Student: The target is a bacterial DNA-binding transcriptional regulator of the MarR family. Its site is mostly helical, with hydrophobic side chains flanked by charged ones, and the binder is a 74-residue minibinder.

Target sequence: MTRARISTPALESVVADLTLAIGQLLRRLRSEAHPGELNLSQASVLARLAREGPLTTADLARAESMKPQSMKAILAILEEAGCVERQPHPTDGRQILFVPTPKGLEERKRRTAAKREWLVDALAGLDQAEIDALAAAIPIIKRLGDS

Starting binder: SSERKKEEEKAFKKFVEKNFDYLYNKFKKKFFKENPELSDEEKEEKFKKRVYNILEIMFEILLLLDGFDLSFFQ

Tutor: Structures and outcomes alike are computed here, not measured. Each mutant is built on the current lead, initially the starting binder, and compared with it.

Student: Does the R50S, I61Q mutant gain or lose affinity?

Tutor: It is predicted to lose affinity. In the binder's second helix, R50 grazes target D127, Q128 and I131, while I61 rests against target L119. The mutant cannot be placed reliably, so its contacts are unknown, and neither edit can be singled out.

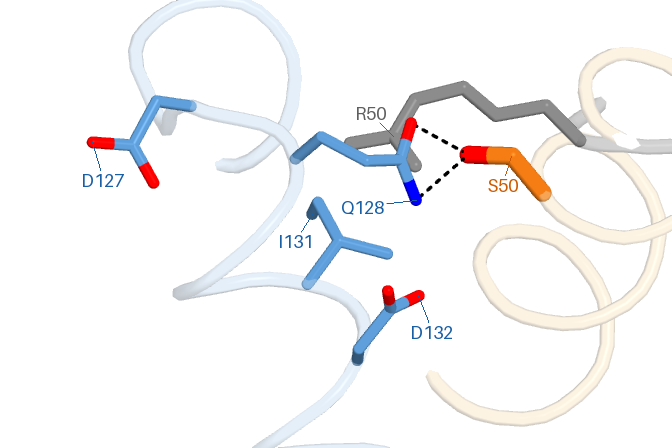
R50S near target D127, Q128, I131 and D132, with the old side chain gray, the new one orange and target residues blue. Each close-up shows one of several predicted models, with close polar atoms joined by dashes; only those that persist from model to model count as bonds in the text.

Student: I61N alone: keep or toss?

Tutor: Toss; modelled binding worsens, again without a dependable pose. The likely reason is that a polar amide replaces isoleucine poorly against the target's hydrophobic L119, which would fit I61Q too.

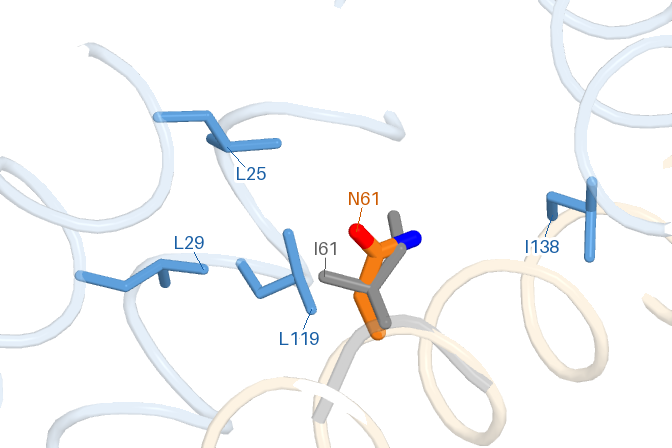
I61N with target L25, L29, L119 and I138.

Student: Does M58R with E60K lose affinity?

Tutor: Yes, predicted affinity falls. Binder M58 lies against target L119, V120 and L123, and E60 touches target I138 and pairs with K142. The new pose is uncertain, but charge in a hydrophobic patch or repulsion from K142 could be responsible.

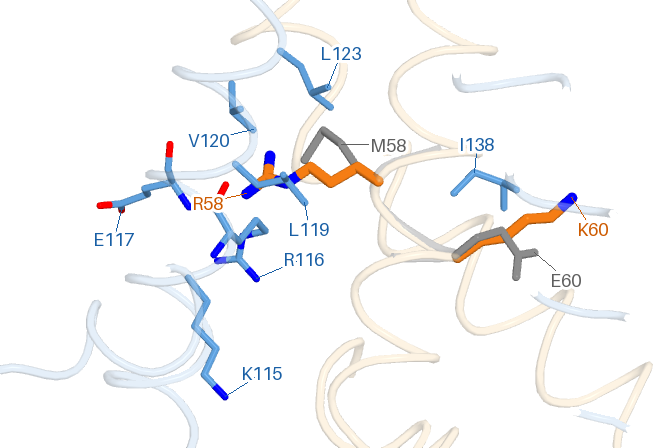
M58R and E60K laid onto the current lead's pose, with target R116, L119, V120, L123 and I138.

Student: Explain whether I54V gains or loses affinity.

Tutor: Neither; computed affinity is conserved. The smaller valine still reaches target L123 from the second helix, and binder K30 adds a hydrogen bond to the target's A124 backbone. Ties are not carried forward, so I54 stays.

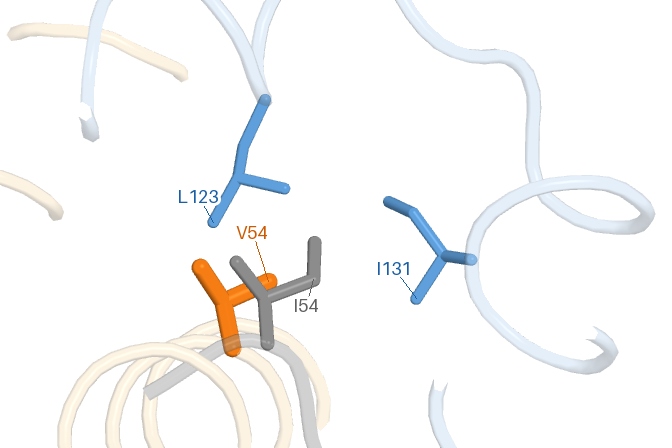
I54V beside target L123 and I131.

Student: Keep or toss K30R with D66P?

Tutor: Either; predicted binding is about the same. Binder position 30 only brushes target A124 and G125 with either residue. Proline gives up D66's salt bridge to target K115 and just grazes target L40, suggesting that bridge is dispensable.

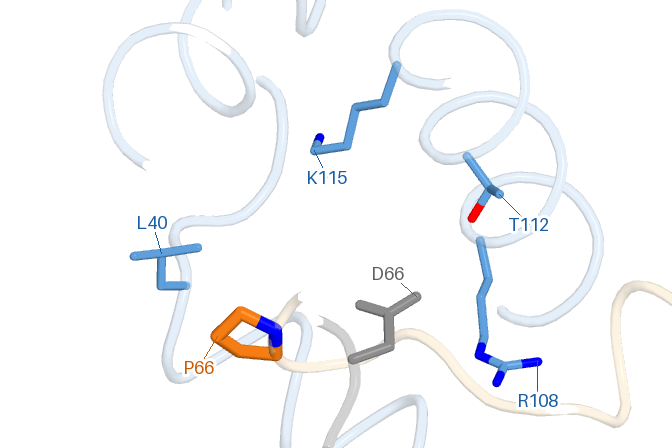
D66P with target L40, R108, T112 and K115.

Student: Do Y22F and F27M, in the first helix, cost affinity?

Tutor: No, modelled affinity is preserved. F22 retains the contact with target V120 and M27 the one with A124, while binder I57 picks up target I138. Other hydrophobic side chains apparently serve here.

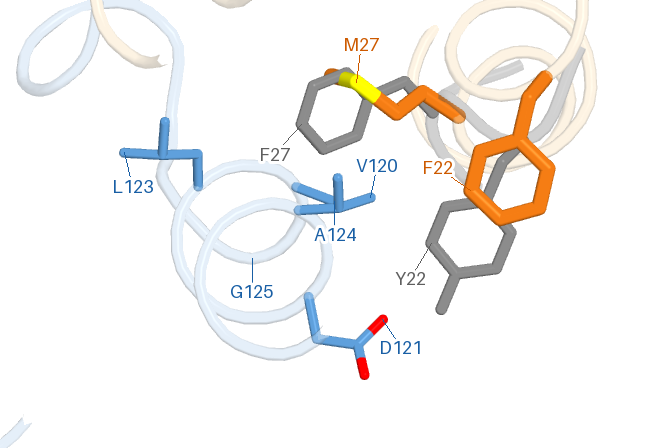
Y22F and F27M with target V120, D121 and A124.

Student: Does affinity rise or fall with E8K and Y22Q?

Tutor: Neither, by prediction. E8's salt bridge with target K142 becomes a meeting of like charges, and Q22 lets go of target V120. Binder K30 gains a hydrogen bond to the target's A124 backbone, but the contacts don't fully explain the tolerance.

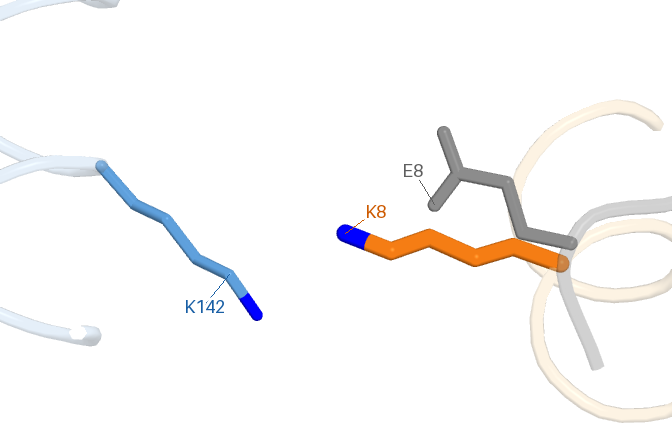
E8K beside target K142.

Student: L62I with F72L: keep or toss?

Tutor: Either; expected binding is unaffected. Binder position 62 keeps target L119 but loses R116. In the binder's tail, L72 touches target R108 as well as T112, which phenylalanine already reaches.

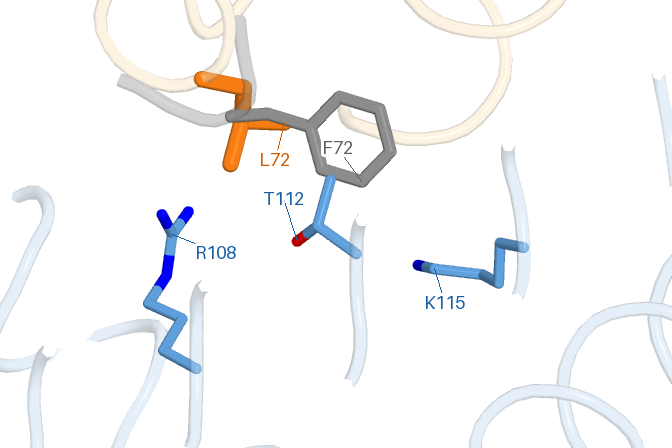
F72L with target R108, T112 and K115.

Student: Does L23Y lose affinity?

Tutor: No, it gains predicted affinity and becomes the current lead. Both side chains meet target V120 from the first helix. Elsewhere, binder R50 gains a hydrogen bond to the target's A124 backbone, I57 reaches target I138, and Y22 leaves V120. The larger ring may help by resettling the interface.

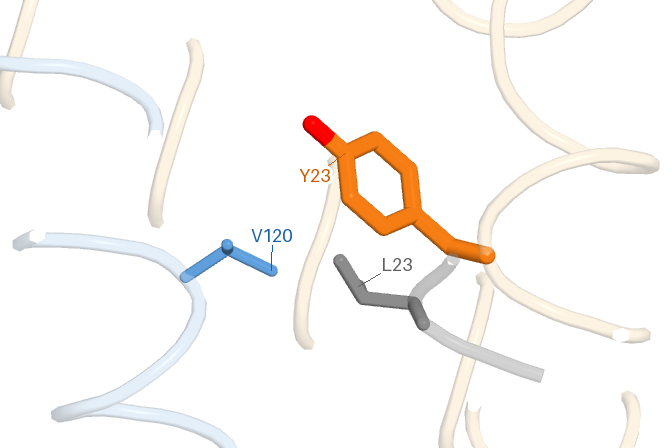
L23Y beside target V120.

Student: Is M58A with F72N a gain or a loss?

Tutor: A gain in computed affinity, so both edits join the current lead. A58 keeps target L119 but releases V120 and L123. Position 72 trades target T112 and a backbone hydrogen bond to R116 for a hydrogen bond to R108. Binder F15 and N19 now engage target R116, and Y22 hydrogen-bonds to target E117. Perhaps alanine makes room for the first helix, though neither edit is isolated.

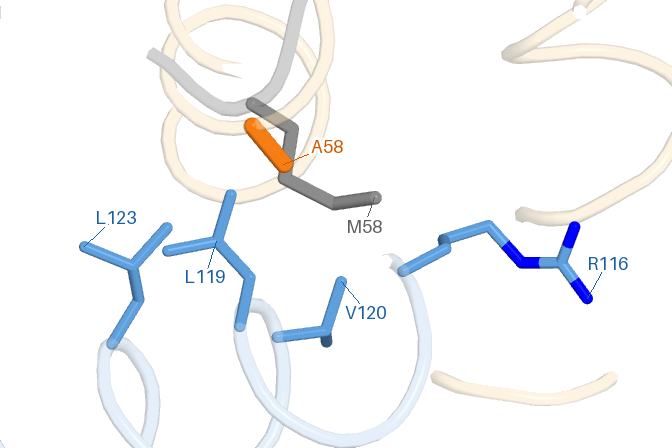
M58A with target R116, L119, V120 and L123.

Student: Keep or toss Y23W with K26N?

Tutor: Toss; predicted binding is far worse. In the current lead, Y23 hydrogen-bonds to target R116 and E117, and K26 forms salt bridges with target E117 and D121. Tryptophan lies against V120, D121 and A124 without those hydrogen bonds, and N26 makes no lasting contact. Binder E8, Y22 and F27 also lose contacts. This polar network probably matters.

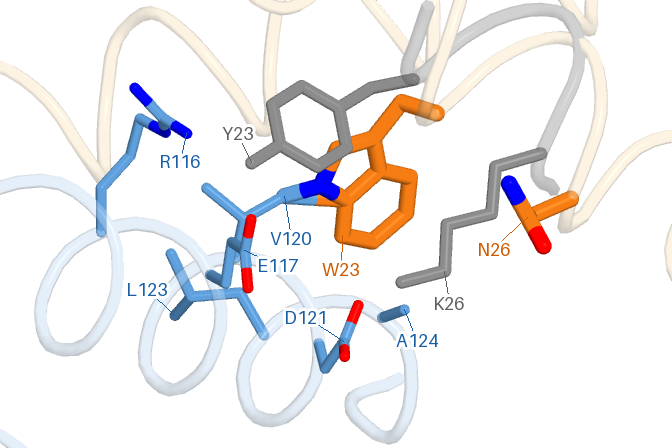
Y23W and K26N with target R116, E117, V120, D121 and A124.

Student: Does E8Y with L64P lose affinity?

Tutor: No, modelled affinity holds. Y8 only skims target K142, losing the salt bridge, and binder position 64 has no stable contact either way. Binder F27, I54 and F73 gain contacts while N72 loses its hydrogen bond. Proline often disrupts helices, yet no net penalty shows.

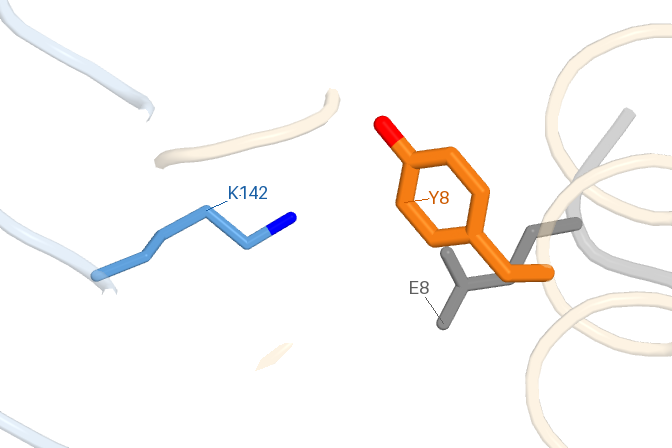
E8Y beside target K142.

Student: Explain whether I54F with I57V gains or loses affinity.

Tutor: It loses predicted affinity. F54 adds target V120 and I131 to L123 and A124, but V57 keeps only I131 and A135, dropping L123, L134 and I138. Binder N19 and Y23 lose hydrogen bonds to target R116, and E8 its salt bridge. Either size change might disturb the fit.

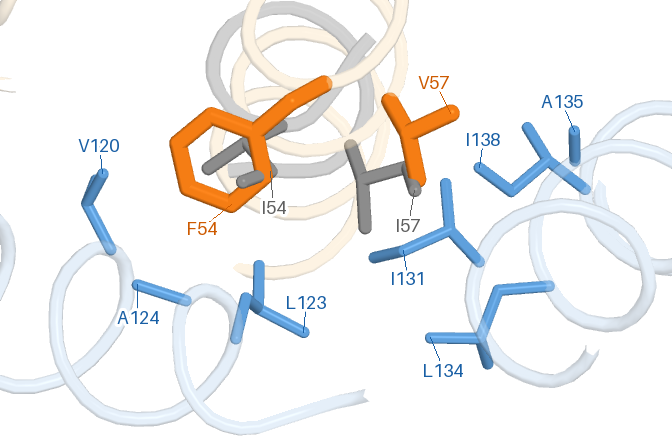
I54F and I57V with target V120, L123, I131, L134 and I138.

Student: D66N with Q74N: keep or toss?

Tutor: Either; computed binding is similar. N66 loses the salt bridge to target K115, which again looks optional, and the binder's last residue has no consistent partner before or after.

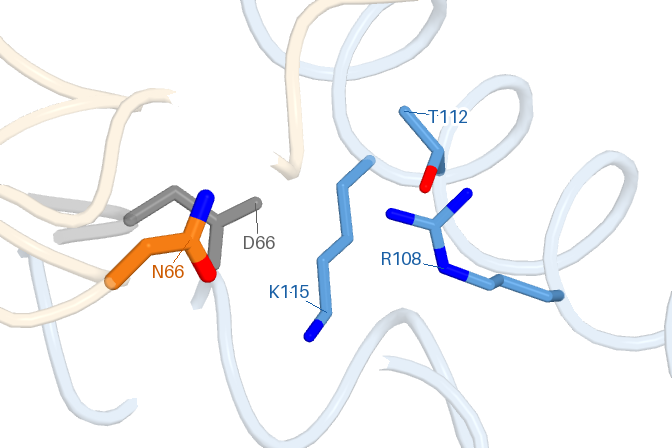
D66N with target R108, T112 and K115.

Student: Is affinity lost with P36E and L65F?

Tutor: No, it is predicted to hold. Binder loop position 36 stays out of contact. L65 touches target L26 and L29, and phenylalanine adds R30 and K115, with no evident benefit.

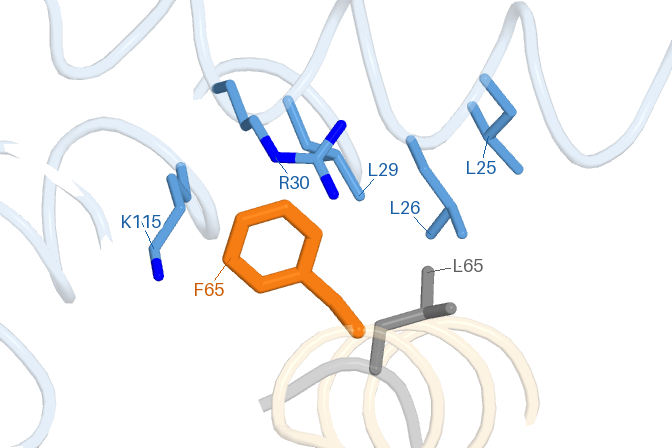
L65F with target L26, L29, R30 and K115.

Student: Does L65D with N72L gain or lose affinity?

Tutor: It gains modelled affinity, and both edits enter the current lead. D65 leaves target L26, keeps L29 and forms salt bridges with target R30 and K115. L72 leans on target R108 instead of hydrogen-bonding to it, and binder I54 reaches target V120. Aspartate plausibly suits those basic neighbours, but the gain belongs to the pair.

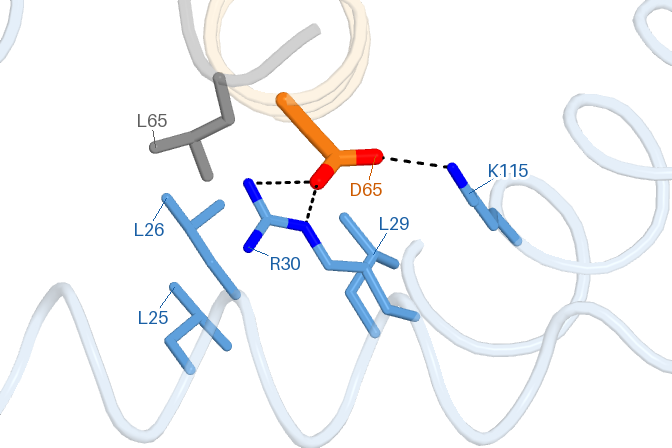
L65D with target L26, L29, R30 and K115.

Student: Keep or toss I57W with L64K?

Tutor: Toss; expected binding worsens. I57 nestles among target L123, I131, L134, A135 and I138. Tryptophan retains L134 and I138, adding I141 and a hydrogen bond to L134's backbone, but abandons the rest, perhaps through bulk. K64 still touches target L26. Binder N53 and E56 gain contacts, while E8 and Y22 lose polar ones. Either edit could contribute.

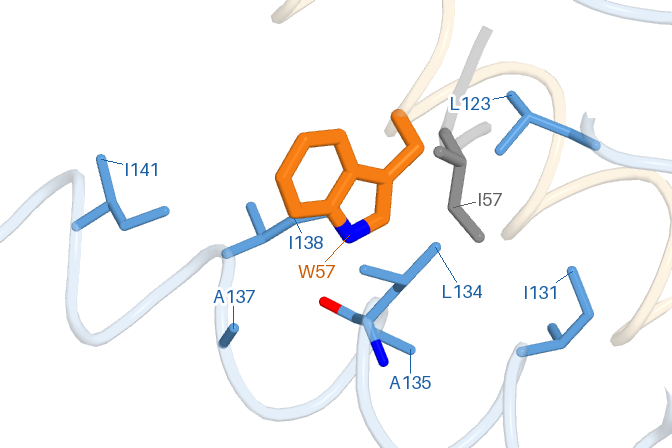
I57W with target L123, I131, L134, I138 and I141.

Student: Does E60Y with L72S lose affinity?

Tutor: No, predicted affinity is preserved. Y60 stays against target I138 and K142, with a hydrogen bond replacing the salt bridge, while S72 scarcely reaches target R108. Binder position 60 apparently needs no negative charge.

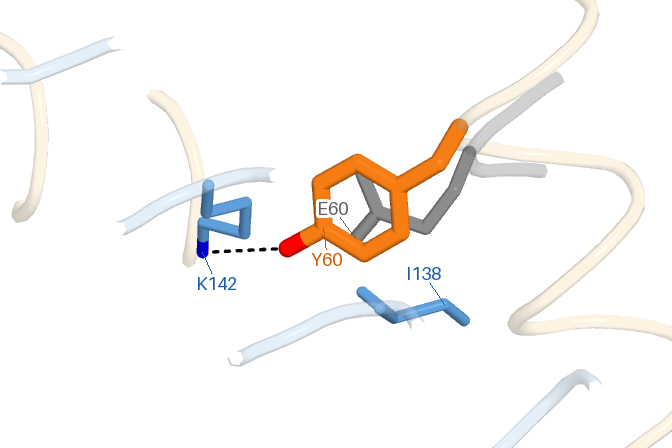
E60Y beside target I138 and K142.

Student: Do I54W and S71Y raise or lower affinity?

Tutor: Neither; computed affinity is conserved. W54 meets target V120, L123 and A124 as isoleucine does. Binder position 71 goes from brushing target K109 to resting on R51, but binder R50 loses its hydrogen bonds to the target backbone. Gains and losses may cancel.

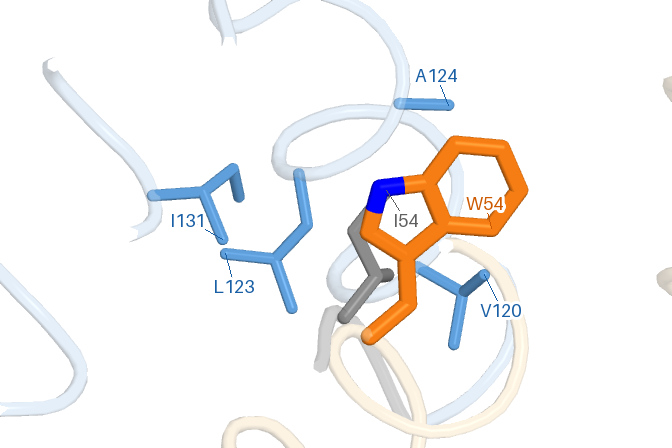
I54W with target V120, L123, A124 and I131.

Student: Which design is best overall?

Tutor: The one carrying L23Y, M58A, L65D and F72L, predicted to bind far better than the start, with a confidently modelled interface.

Its sequence: SSERKKEEEKAFKKFVEKNFDYYYNKFKKKFFKENPELSDEEKEEKFKKRVYNILEIAFEILLLDDGFDLSLFQ

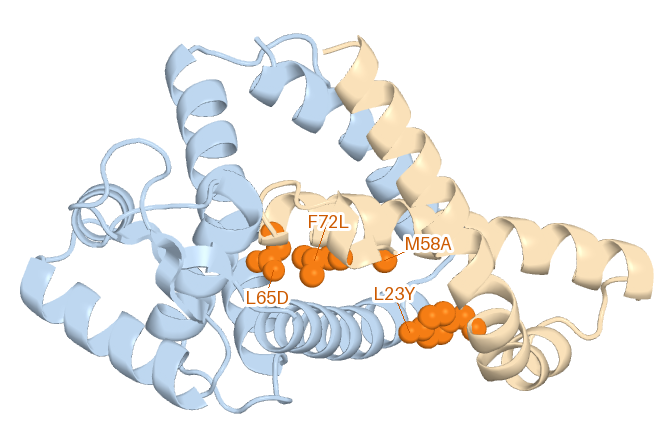
The final complex, target pale blue and binder pale orange, with side chains that differ from the start as orange spheres.

Student: What does this target want from a binder?

Tutor: The predictions favor a hydrophobic centre: binder I54, I57 and I61, with a small A58, along the target surface running from L119 to I138. Position 54 tolerates different sizes, whereas mutants with a smaller or larger residue at 57 fare worse, each alongside another edit.

Around that centre, they favor polar partners for the target's charges: binder Y23 for target R116 and E117, binder K26 for E117 and D121, and binder D65 for R30 and K115. Binder positions 8, 66 and 72 are more forgiving. They argue against polar amides at 61, positive charges at 58 and 60 together, and giving up both Y23 and K26.